Target, UPF0235 protein EDR02_08970 from Bacteria: MRAILSDHPDGAVIEILCQPGAVRNELVGVHSDALKIRLSAPPERGRANRMLCGYVAEVLGVSRGDVRVQSGTRSRRKRLLVVAKSAKDVLVKVADALHRQA

Starting binder, a nanobody numbered sequentially along its chain: QVQLVESGGGLVQAGGSLRLACIASGRTSLIQATAWFRQAPGKEREFVAAIRWRSGTTYYGESVKGRFTISRDNAKNTVYLQMNRLKPEDTAVYFCAAMLINFEDVSDEDIYYFWGQGTQVTVSS

The two are predicted to dock like this:
Amino acid sequence: MRAILSDHPDGAVIEILCQPGAVRNELVGVHSDALKIRLSAPPERGRANRMLCGYVAEVLGVSRGDVRVQSGTRSRRKRLLVVAKSAKDVLVKVADALHRQA
Amino acid sequence: QVQLVESGGGLVQAGGSLRLACIASGRTSLIQATAWFRQAPGKEREFVAAIRWRSGTTYYGESVKGRFTISRDNAKNTVYLQMNRLKPEDTAVYFCAAMLINFEDVSDEDIYYFWGQGTQVTVSS
Repeated sequence: MRAILSDHPDGAVIEILCQPGAVRNELVGVHSDALKIRLSAPPERGRANRMLCGYVAEVLGVSRGDVRVQSGTRSRRKRLLVVAKSAKDVLVKVADALHRQA
Repeated sequence: QVQLVESGGGLVQAGGSLRLACIASGRTSLIQATAWFRQAPGKEREFVAAIRWRSGTTYYGESVKGRFTISRDNAKNTVYLQMNRLKPEDTAVYFCAAMLINFEDVSDEDIYYFWGQGTQVTVSS
């Protein structure tokens, strides 16, 4: 299975490929079976993780606390848990955000 | 959300033709590609054909190449599967599916999150 989004008992999990140190936060698209996201934070792990969760919450229209790093805290490849949302709900929000950026 | 409804299935003699339609509604502007898959009794779901909505690029499974044609009508948010020279082994439930985020391999069923309910195609000998 190569899905970048999957259902989880507590919500949905997103596979993320993070690129810190960019000019601005933006969704790039699917790369290496993950959603690639550019972040304007420095590559320092704590800052990048906080900005990632905040940006993803903004994209999905959920509160910051509803987006958590599930695994990969020290890696550019991460899994984020989005609380109380289905994989389909998250997919639609991500697709909409990509559409609006184009 | 995106909703997909298939139509056009039925019973046809071997050598005949059918045209399936996949009608999309809801957030259709988000659709990047539509694919057809089929599942015969006791078999795994098989990729049939796909079309990318923006480029119009088409893809076909080896078993249907040259006999089936996938096309799209932008005005009606409808994708068609024209099935010619049908064989009994084409008998299956045919499903359409939508890809909302571009993925390189259109034939992987796991990249499609929105599916129709399926339409039965039966080809008698």

All structures and binding outcomes here are predictions from modelled complexes, not measurements.

## Variant 1

Problem: If S29G in CDR1 is the only difference from the starting binder, does predicted binding stay the same?

Solution: Yes, about the same. Serine and glycine both just graze target H99, so the serine hydroxyl seems to contribute little. The starting design remains the current lead.

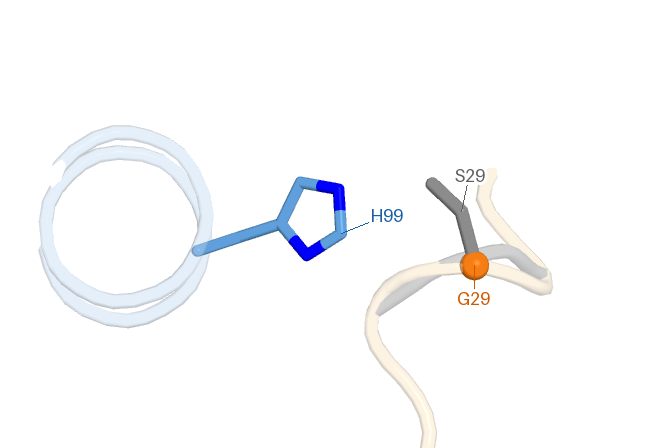
S29G beside target H99, with the old side chain in gray, the new one in orange and target residues in blue. Each close-up shows one of several predicted models, with close polar atoms joined by dashes; the discussion ignores those that don't recur across predictions.

## Variant 2

Problem: Are T34M in CDR1 and M99I and E104P in CDR3 bad news for binding?

Solution: Yes, predicted binding falls sharply. None of these positions starts with a stable target contact, and only P104 gains even a light one, with target M1. Yet the pose shifts: binder L100 loses target L91, and binder F114 loses target V92. The mutations may disturb the loops' shape, though none can be singled out. All are dropped.

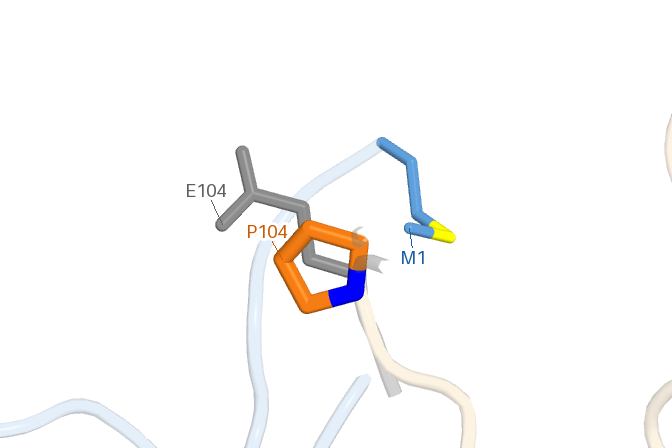
E104P near target M1, with the old binder overlaid on the new pose.

## Variant 3

Problem: R27K and L30N in CDR1, plus D110M in CDR3: good idea or bad idea?

Solution: Bad idea; predicted binding is far worse, with no reliable placement on the target. In the current lead, R27 forms a salt bridge with target D96, L30 rests against target A95, D96 and H99, and D110 brushes target M1 and A3. Lysine keeps the charge but changes its geometry, while asparagine makes a hydrophobic contact polar. Either could matter, and the variant is discarded.

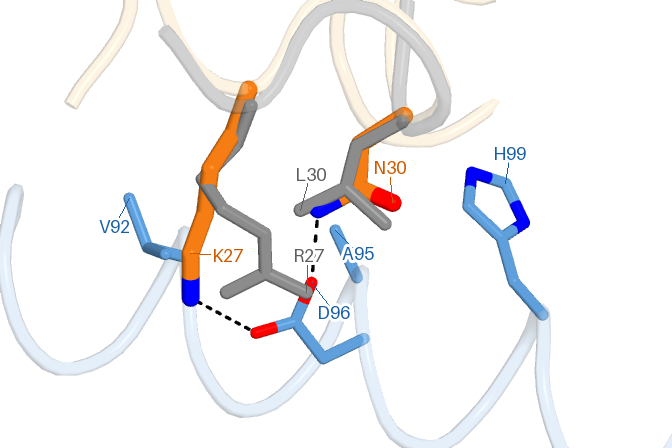
L30N and R27K with target V92, A95, D96 and H99.

## Variant 4

Problem: Is the variant with R27D in CDR1 and Y113L in CDR3 an improvement?

Solution: No, it is predicted to be a large step backward, with no convincing complex. Aspartate would face target D96 with a like charge, replacing a salt bridge. Y113 lies against target L5 and L91 and hydrogen-bonds to the L5 backbone, and leucine has neither its ring nor its hydroxyl. Both are plausible causes, and neither mutation is kept.

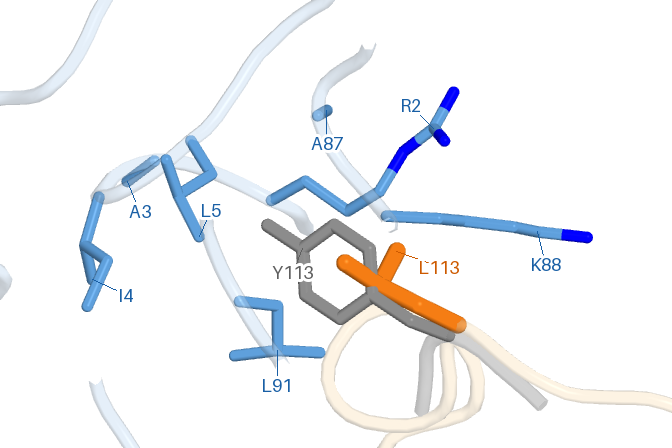
Y113L among target residues including I4, L5 and L91.

## Variant 5

Problem: If the current lead gains S29D in CDR1 and E109P and D110L in CDR3, does predicted binding hold steady?

Solution: No, it increases. D29 grazes target H99 as serine did, position 109 has no lasting contact either way, and the light touch at 110 moves from target M1 and A3 to R2 and A3. These contacts do not explain the gain, though proline might stiffen the loop. All three mutations enter the current lead.

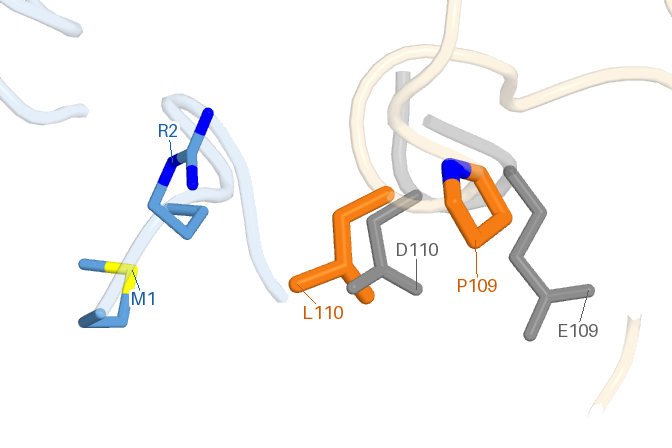
D110L and E109P near target M1 and R2.

## Variant 6

Problem: What kind of news is I101Q, in CDR3, for binding?

Solution: Very bad news in the model, which can no longer place the binder with confidence. I101 sits against L91, V94, A95 and L98, a hydrophobic face of the target's C-terminal helix. Glutamine's polar amide would probably give up water there without finding hydrogen-bond partners. Isoleucine stays.

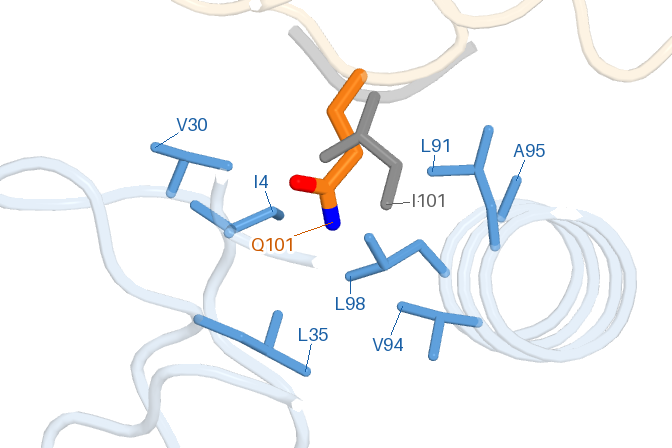
I101Q overlaid on the earlier pose, with target residues including L91, V94, A95 and L98.

## Variant 7

Problem: L30H in CDR1, with D108Y and Y113L in CDR3: a good or bad move?

Solution: A bad move; predicted binding drops steeply and the pose is uncertain. The variant replaces L30's fit against target A95, D96 and H99, D108's salt bridge with target R2, and Y113's hold on target L5 and L91. Y113L again accompanies a large loss, but again is not alone. The current lead stands.

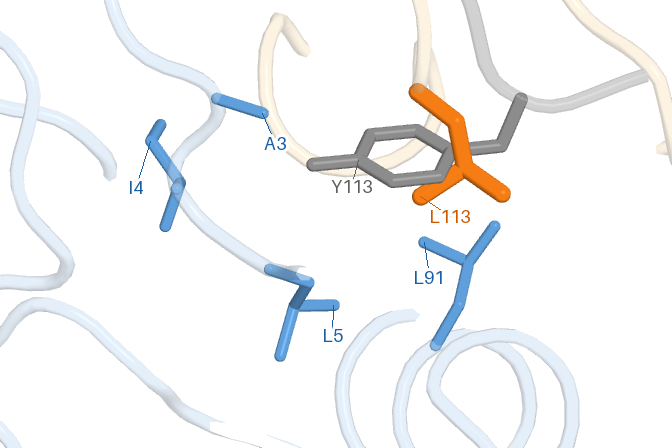
Y113L with target A3, I4, L5 and L91.

## Variant 8

Problem: Does D108S, in CDR3, improve on the current lead?

Solution: Yes, it is a predicted improvement. The salt bridge with target R2 disappears, and serine settles against target M1 instead. An exposed salt bridge often yields little because water competes for both charges, which may be why this one is expendable. D108S is carried forward.

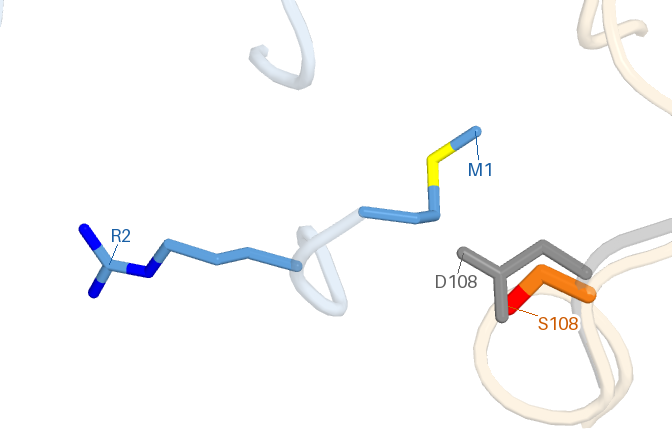
D108S beside target M1 and R2.

## Variant 9

Problem: With R27N in CDR1 and F114I in CDR3 as the only differences, is predicted binding unchanged?

Solution: No, it decreases greatly, and no dependable pose emerges. Neutral asparagine cannot reproduce R27's salt bridge with target D96. Isoleucine is hydrophobic but lacks the broad ring that F114 lays across target K88, L91 and V92. The two effects cannot be separated, and both mutations are set aside.

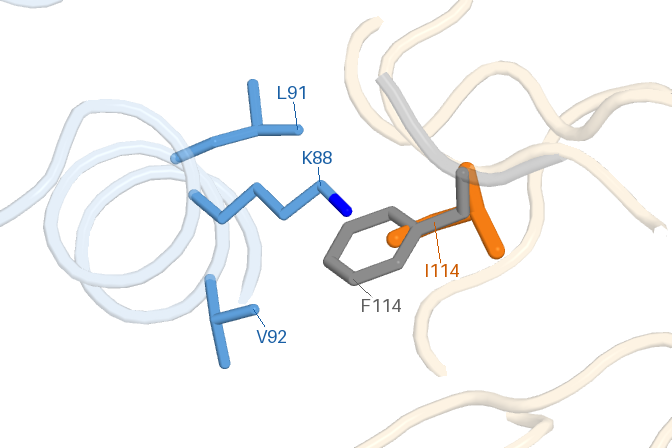
F114I overlaid on the earlier pose, with target K88, L91 and V92.

## Variant 10

Problem: Are D29T and L30M, both in CDR1, welcome or unwelcome news?

Solution: Unwelcome: modelled binding is much weaker. Position 29 still just reaches target H99. M30 keeps target A95 and D96 but trades H99 for V92. Flexible methionine may fit the helix less well than branched leucine, although the loss of aspartate could also contribute. Neither is retained.

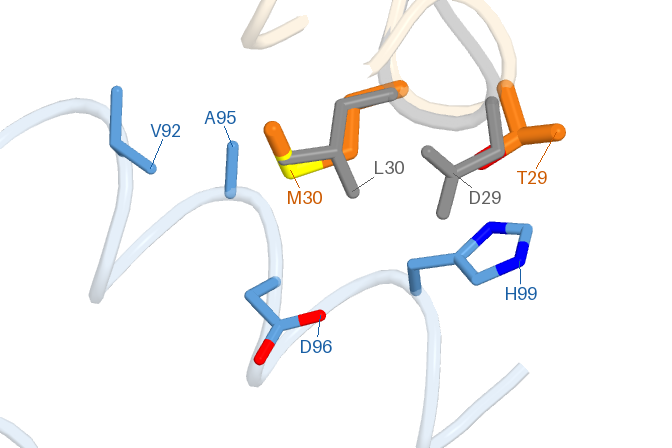
L30M and D29T with target V92, A95, D96 and H99.

## Variant 11

Problem: D29Y in CDR1 with L100F in CDR3: good idea or bad idea?

Solution: Bad idea; predicted affinity drops. Y29 gains a hydrogen bond to target D96 and leans on H99, F100 keeps leucine's contacts with target L91 and A95, and binder I101 now reaches target V30. However, binder Q1 loses its hydrogen bond to target D89, and binder L30 loses target H99. The bulkier rings may gain contacts at their neighbours' expense. The current lead is unchanged.

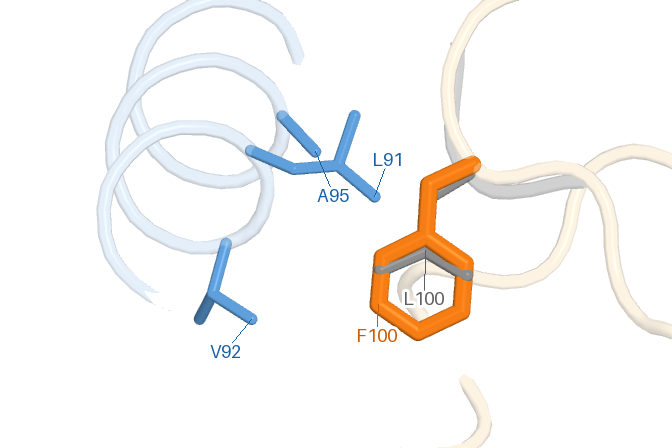
L100F against target L91, V92 and A95.

## Variant 12

Problem: Is the F103M variant, altered in CDR3, a step forward?

Solution: No, it is predicted to be on par. Methionine meets target I4 and V30 just as phenylalanine does, suggesting that this spot accepts hydrophobic bulk without needing a ring. The current lead keeps F103.

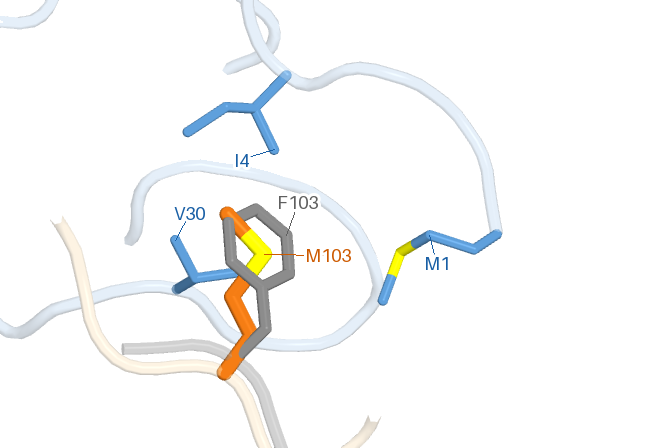
F103M with target M1, I4 and V30.

## Variant 13

Problem: If I101V in CDR3 is the only change, does predicted binding remain the same?

Solution: Yes, roughly. The shorter valine loses target V94 but still covers L91, A95 and L98. Set beside I101Q, this suggests that nonpolar character matters more here than exact size. Isoleucine remains in the current lead.

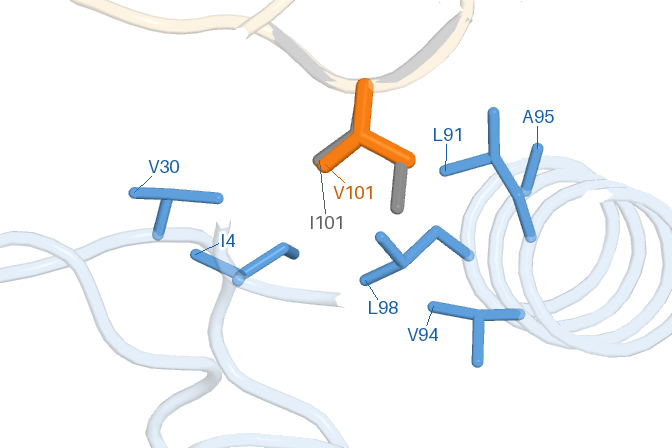
I101V with target residues including L91, V94, A95 and L98.

## Variant 14

Problem: Is L30N alone, in CDR1, good or bad news for binding?

Solution: Bad news: predicted binding falls drastically, leaving no trustworthy pose. Asparagine is close to leucine in size, so its polarity probably spoils the fit against target A95, D96 and H99. This mutation could by itself account for variant 3, although the current lead has changed since then. Leucine stays.

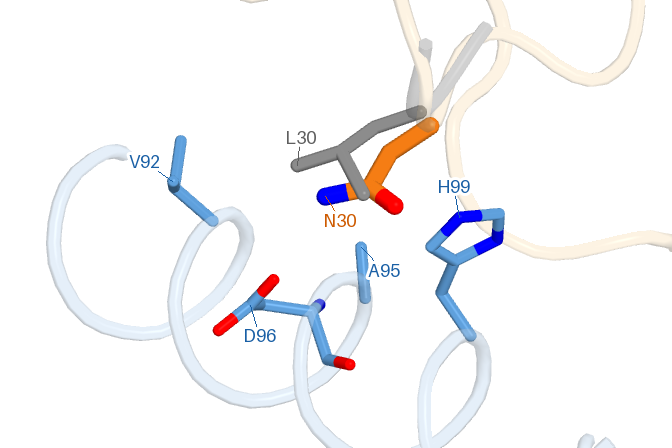
L30N overlaid on the earlier pose, with target V92, A95, D96 and H99.

## Variant 15

Problem: I101L and S108K, both in CDR3: a good or bad move?

Solution: A good move; predicted affinity rises. L101 keeps target L91 and A95, gives up V94 and L98, and gains V30. K108 lies against target M1, as serine did, and binder Y113 adds target I4. The hydrophobic residues may now fit together better, but neither mutation can take sole credit. Both join the current lead.

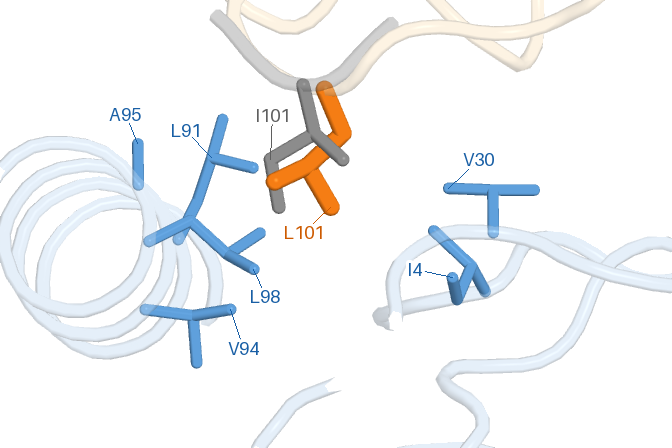
I101L with target I4, V30, L91, V94, A95 and L98.

## Variant 16

Problem: Is the F114S variant, altered in CDR3, better than the current lead?

Solution: No, it is a major predicted setback. Serine keeps none of the ring's contacts with target K88, L91 and V92. Binder L100 also loses target A95, and binder Y113 loses its hydrogen bond to the target L5 backbone. A new hydrogen bond from binder D29 to target H99 does not compensate. F114 appears to support its neighbours too, and it stays.

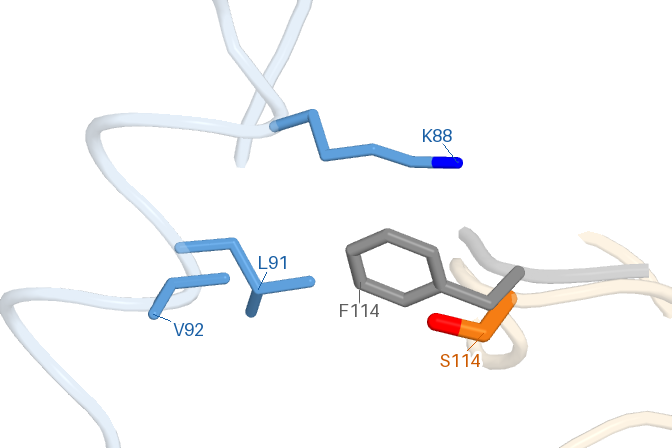
F114S with target K88, L91 and V92.

## What the predictions favor

The best design overall is variant 15: QVQLVESGGGLVQAGGSLRLACIASGRTDLIQATAWFRQAPGKEREFVAAIRWRSGTTYYGESVKGRFTISRDNAKNTVYLQMNRLKPEDTAVYFCAAMLLNFEDVSKPLIYYFWGQGTQVTVSS

It differs from the start by S29D, I101L, D108K, E109P and D110L. It is predicted to bind far better, with a confidently modelled interface.

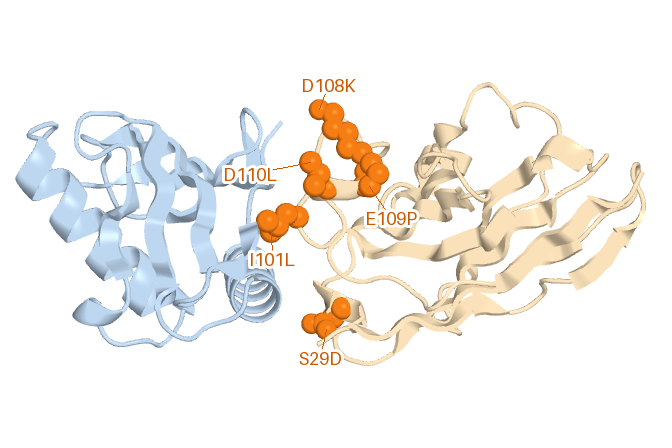
The final complex, with the target in pale blue, the binder in pale orange and side chains that differ from the start as orange spheres.

The predictions favor hydrophobic coverage of the target's C-terminal helix around L91 and A95, extending to I4, L5 and V30. On the binder, that means leucine at 30 and 100, an aliphatic residue at 101, phenylalanine or methionine at 103, and phenylalanine at 114.

The favored designs also keep polar links from binder Q1 to target D89, binder R27 to target D96, and binder Y113 to the target L5 backbone. Every variant altering R27 or Y113 fares far worse, but always carries other mutations. Near the target's N-terminus, the predictions prefer serine to aspartate at binder position 108, and accept lysine there alongside L101.

The clearest things to avoid are polar side chains at binder positions 30, 101 and 114, and new contacts that come at the cost of established ones.